User: The target is the 4'-phosphopantetheinyl transferase Npt from Streptomyces sp. YIM 130001.

Target sequence: MTHCTGYRAAVLGRAADVRGIGIDAELHVPMSWRTVERIALPAERRRIRSASAVLPQVHWGKLLFSAKESVYKTWFPLTGRPLRFADVDVAFRVARGCRDTGSFRARFVPSGRVFDGAGSPWLGPGIAGAPAEFAGRWLIRDGLLRTAIVLPQPAHEPGAFTNTQPDGPTDGPCST

Starting minibinder: GKKFKNAKDEDAYAFKELAPVTKKYKKEYGLTDQQAKDLYIIKMREYLKAIVWYESKGIKLTLDDLLDMAIKNVKEKHLN

Folding the sequences together gives this model.
Amino acid sequence: MTHCTGYRAAVLGRAADVRGIGIDAELHVPMSWRTVERIALPAERRRIRSASAVLPQVHWGKLLFSAKESVYKTWFPLTGRPLRFADVDVAFRVARGCRDTGSFRARFVPSGRVFDGAGSPWLGPGIAGAPAEFAGRWLIRDGLLRTAIVLPQPAHEPGAFTNTQPDGPTDGPCST
Amino acid sequence: GKKFKNAKDEDAYAFKELAPVTKKYKKEYGLTDQQAKDLYIIKMREYLKAIVWYESKGIKLTLDDLLDMAIKNVKEKHLN
């Protein structure tokens, strides 16, 4: 069976390219503001309010929760350490010309954790070889929302993405 | 049921309710201090996930119900 030799080489190549995966699926329903406040940083709350004014049909609170679940599911297998929801700052972009899909970036914040009294775990260079941020995608379809992160191997970083991102949830992705 | 002015006060109450359970598990599983702190973070995370889950279903539970479910979920997911 040609599958035995060639398949193994292809599988090993893909495993060498991917260090971790985190996915999540949630009901696409409203989240009360009280619950948003428990999972969202102040900057995330401001961004969610702005996004809700432009695209109110997206339940941004649930989307934020799902993105942070994908982060945790990527982070925990790599590090063996938990994260609080407040340890992560997620920023969303809407794909151009769409209302129901896009990307997000998740950055780890250096704020103090209430439990240990010290600064948050820092995802700077050298923490378990993890990058300073995770990149993910989001999709809303058929009453569900989904988020996913694929963490590539660090042979070369997947690009020098440290610049500010344009805000524009109404921008169209029809070129893609 | 208990009523809280803000999420900070509610979190402080949840911390106090979860602390004895964390100490019990520390003894039962022989955890280090850091492992016990990590377990507390995991329990608080499961508490918040339970809030989100039942809110999504339109089901109202008491704070005690949510804490009990968080404790059960941690045992099933993170201590096996």

The structures and binding effects discussed here may be plausible, but all are computed rather than measured.

What does L48A do to the binder?

Model: It scores far below the starting design. L48, on the binder's second helix, lies against the target's R38 and F85, and with alanine there the binder has no reliably predicted placement. Leucine's bulk probably fills a space that a methyl group cannot.

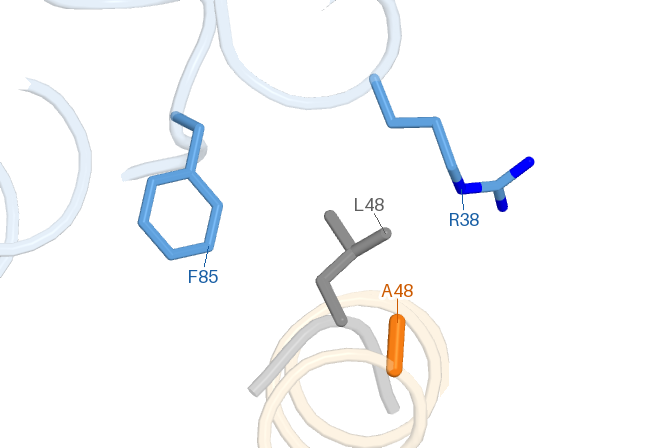
L48A laid onto the starting pose by target R38 and F85, with the old side chain gray, the new one orange and target residues blue. The close-ups each come from a single predicted structure, whose polar contacts are dashed; some don't hold up in repeat predictions, and the text doesn't count them.

User: What about D38I, on the same helix?

Model: Predicted binding is weaker. The binder's D38 rests against target R81 and P82 and forms a salt bridge with R81. Isoleucine keeps only the P82 contact, so the lost charge pairing is the likely cost.

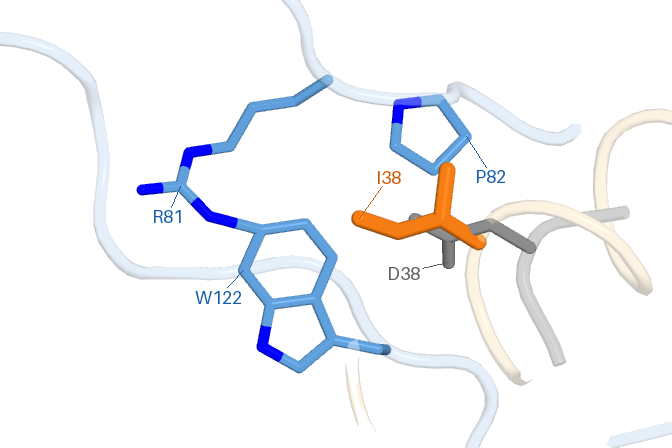
D38I with target R81, P82 and W122.

User: And M44Q?

Model: This mutant scores above the starting design and becomes the incumbent, the design to beat. M44 has no consistent target contact, while Q44 just grazes target R84, and the binder's E55 now also leans on target T35. These small differences do not clearly explain the gain.

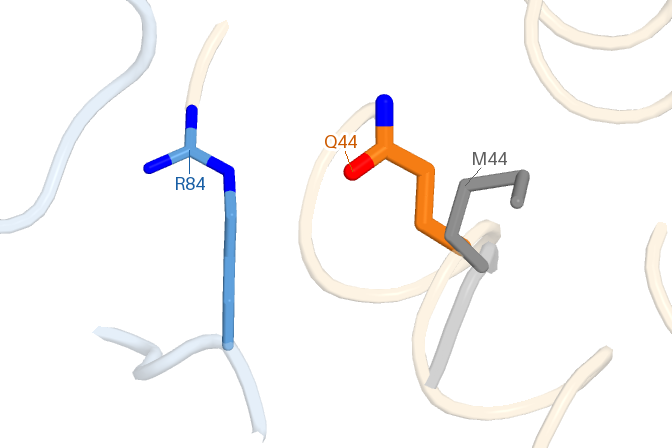
M44Q beside target R84.

User: How do K49N and S56W fare together?

Model: Predicted binding is far weaker, with no dependable pose. In the incumbent, K49 lies along target F65, E69 and F85 and pairs with E69's charge, while S56 hydrogen-bonds to target K62. Asparagine is short and neutral, and tryptophan may be too bulky, but either change could be responsible.

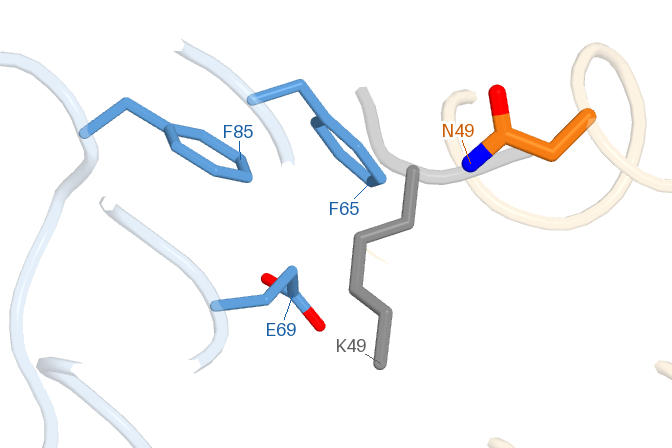
K49N laid onto the incumbent's pose, with target F65, E69 and F85.

User: What happens with A7L, on the first helix, plus L48V?

Model: The mutant scores far below the incumbent. The binder shifts: A7 sits against target R34 and R38, whereas L7 only brushes R81, and V48 keeps F85 but loses R38. The binder's D11 also stops resting on R38, among other rearrangements. Both changes seem to disturb the fit around that arginine, though their effects cannot be separated.

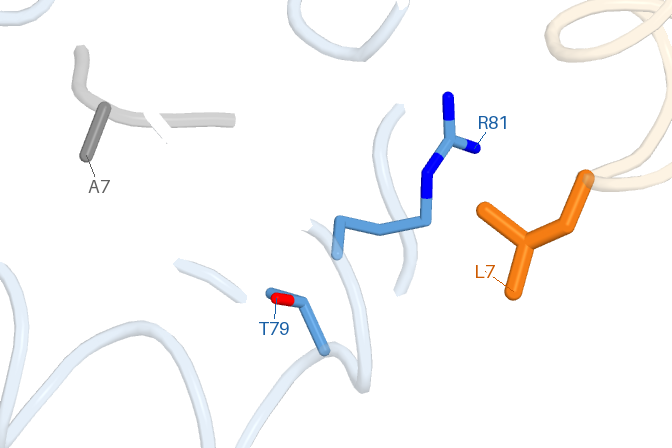
A7L with target T79 and R81, the old binder laid onto the new pose.

User: How about R45Y?

Model: It leaves predicted binding far weaker. R45, on the second helix, forms a salt bridge with target E69, hydrogen-bonds to the backbone of K68 and L83, and lies against Y72 and F85. Tyrosine cannot reproduce that polar network, which may be why this mutant finds no convincing placement.

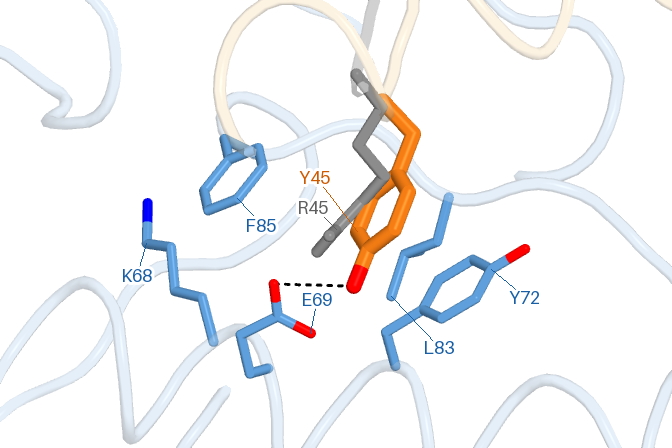
R45Y with target K68, E69, Y72, L83 and F85.

User: And glutamine there, R45Q?

Model: That also scores far below the incumbent, and the pose is again uncertain. Glutamine can donate hydrogen bonds, but it lacks arginine's reach and its charge for target E69. Polarity alone appears insufficient.

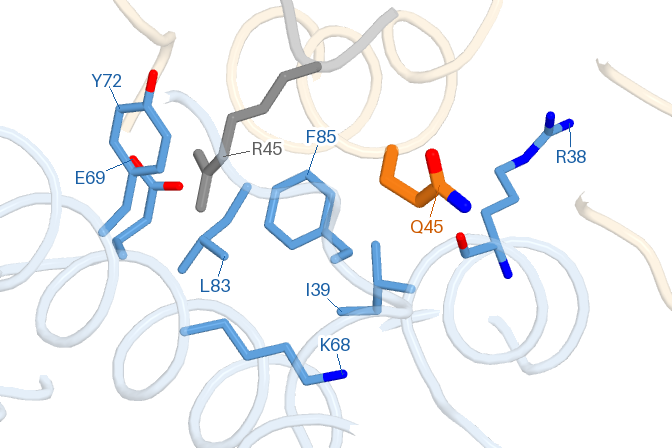
R45Q laid onto the incumbent's pose, with target R38, I39, K68, E69, Y72, L83 and F85.

User: What do N6Q and S56V do as a pair?

Model: Predicted binding becomes far weaker. N6, in a binder loop, loses its faint touch on target R34, and V56 trades serine's hydrogen bond to target K62 for contact with V29. The pose moves, taking the binder's A7 off R34 and R38 and breaking E10's salt bridge to R34. These polar losses may matter, but neither change is isolated.

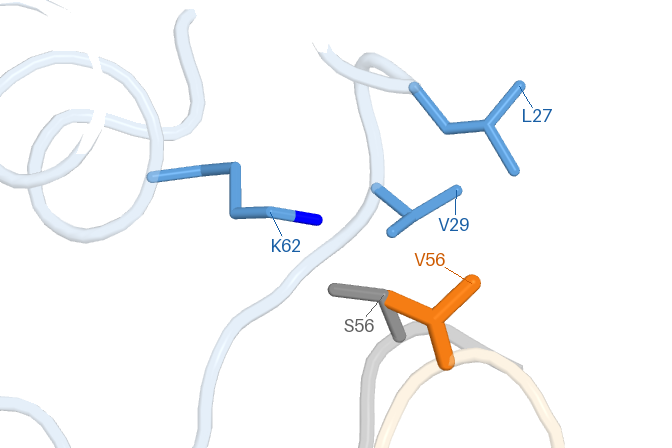
S56V with target L27, V29 and K62.

User: What about R45E?

Model: The mutant scores far below the incumbent. No trustworthy pose emerges. Glutamate would put a negative charge near target E69, presumably turning arginine's attraction into repulsion while giving up its hydrogen bonds to the target's backbone.

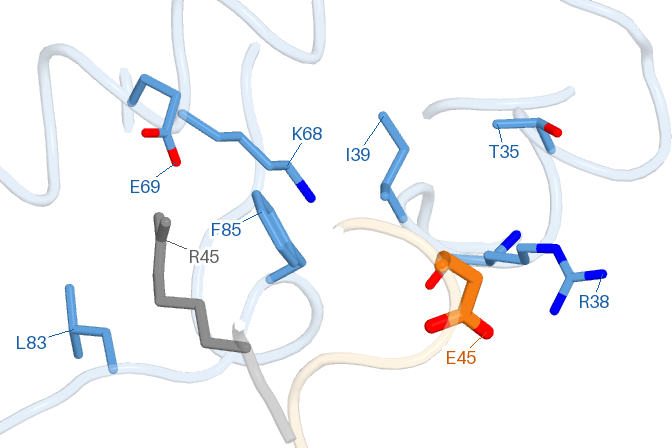
R45E laid onto the incumbent's pose, with target T35, R38, I39, K68, E69, L83 and F85.

User: How does H78Y do, on the third helix?

Model: Predicted binding is stronger, so the new incumbent carries H78Y along with M44Q. H78 makes no lasting target contact here, while Y78 settles against target F76. The larger ring plausibly extends the interface, although the binder's I41 loses contact with target F115.

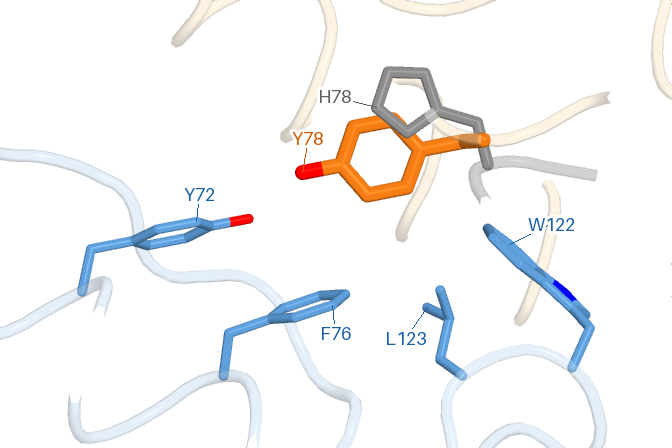
H78Y with target Y72, F76, W122 and L123.

User: And R45F with I51V?

Model: This scores about level with the incumbent, and neither change is kept. F45 gives up arginine's salt bridge and hydrogen bonds but lies against target Y72, R84 and F85. V51 touches target R38 as I51 does, while the binder loses L48's contact with R38 and N6's backbone hydrogen bond to R34. Aromatic packing may substitute for the polar network in this background, which includes Y78.

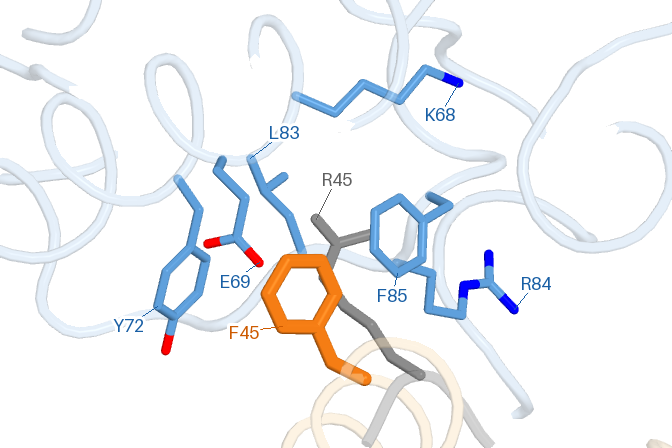
R45F with target K68, E69, Y72, L83, R84 and F85.

User: What does Y47I do?

Model: It makes predicted binding far weaker. Y47 only skims target R38, and I47 has no regular target contact. The binder's R45 also loses its hydrogen bond to the target K68 backbone, and E55 stops leaning on T35. So slight a direct contact hardly explains the drop; perhaps the ring supports the binder's own shape.

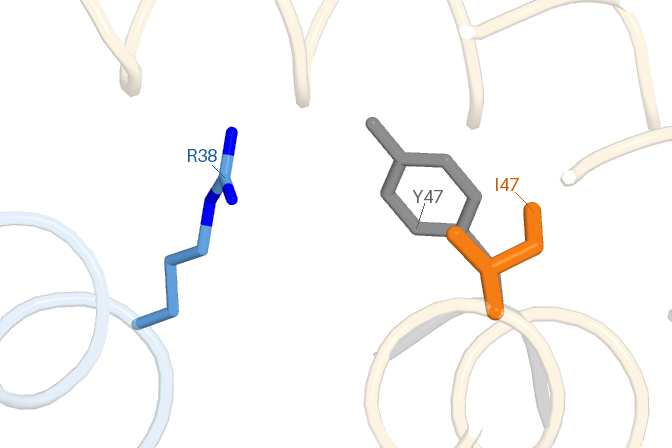
Y47I beside target R38.

User: What about K43F together with R45Y?

Model: The pair scores above the incumbent and replaces it. Position 43 stays clear of the target with either residue. Y45 gives up arginine's salt bridge and backbone bonds, but hydrogen-bonds to target E69 and nestles against E69, Y72 and F85. Since R45Y scores far lower without F43 and Y78, its effect evidently depends on the rest of the binder. F43 might steady the fold, but the contacts do not show this.

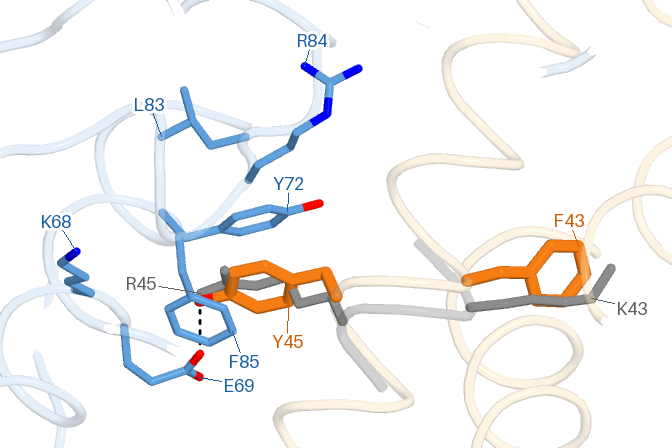
R45Y and K43F with target K68, E69, Y72, L83, R84 and F85.

User: How do D33E and I41L compare?

Model: Predicted binding is essentially unchanged, and the incumbent stays. Neither residue at binder position 33 engages the target consistently. L41 keeps isoleucine's contacts with target P82 and R84 but loses W122, suggesting that this last contact is dispensable.

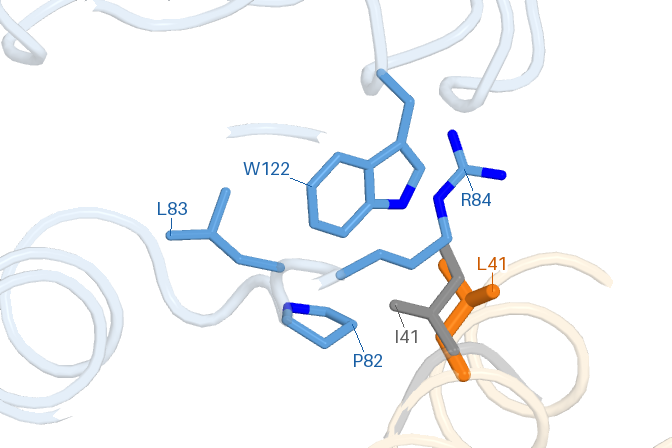
I41L with target P82, L83, R84 and W122.

User: And K37H?

Model: It scores about the same as the incumbent and is not carried forward. K37 scarcely reaches target D116, while H37 rests on W122. Exchanging one contact for another at this edge seems to matter little.

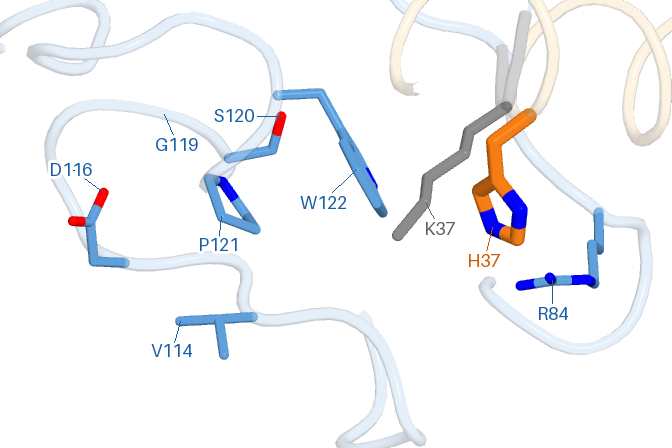
K37H with target R84, V114, D116, G119, S120, P121 and W122.

User: What happens with Y45R and Y78H, which restore the starting residues?

Model: Predicted binding holds about steady, so the incumbent keeps both tyrosines. R45 regains its salt bridge to target E69 and its backbone bonds to K68 and L83, and the binder's K49 picks up F85. H78 touches target F76 here but lacks the hydrogen bond that Y78 now makes to Y72. This mutant differs from the earlier M44Q incumbent only by K43F, yet matches a design two improvements later, indirect evidence that F43 helps.

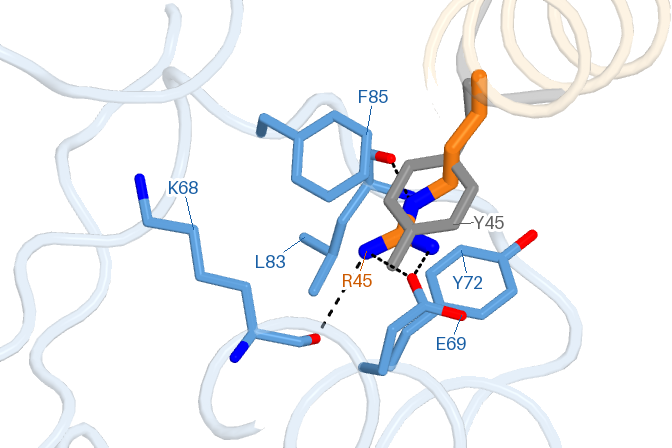
Y45R with target K68, E69, Y72, L83 and F85.

User: Which design is best overall, and what does this target want?

Model: The best carries K43F, M44Q, R45Y and H78Y. It scores far above the start, with a confidently predicted interface.

Final sequence: GKKFKNAKDEDAYAFKELAPVTKKYKKEYGLTDQQAKDLYIIFQYEYLKAIVWYESKGIKLTLDDLLDMAIKNVKEKYLN

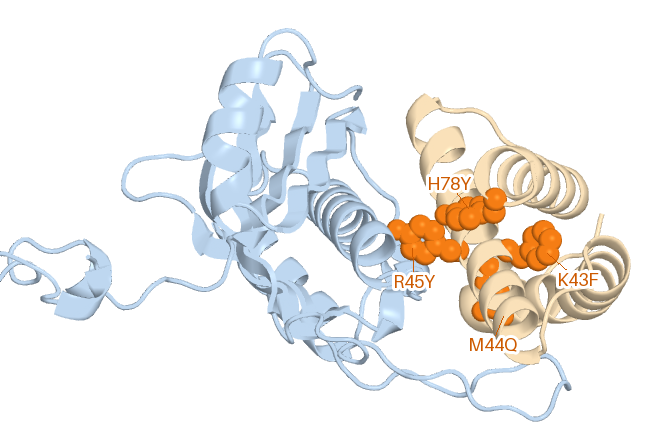
The final complex, target pale blue and binder pale orange, with side chains that differ from the start as orange spheres.

The predictions favor an interface carried by the binder's second helix, with a full-sized hydrophobic L48 against target R38 and F85 and an acidic D38 for target R81. Position 45, facing target E69, Y72 and F85, suits arginine or, in the later backgrounds, an aromatic ring. They also favor keeping Y47, F43 and Q44, despite little or no direct contact, and Y78 offers a ring for target F76.

Other contacts in the favored design are less directly tested. The small A7 and acidic E10 and D11 meet the target's R34 and R38 patch, K49 pairs with target E69, and S56 bonds to target K62. The hydrophobic I41 and I42 cover target P82, V52 meets target M31, K62 and F65, and E55 bonds to target S32 and T35.

The predictions argue against shrinking L48, replacing D38 or Y47 with isoleucine, and placing glutamine or glutamate at 45. Changes at 6, 7, 49 and 56 call for caution, though they score poorly only as members of pairs.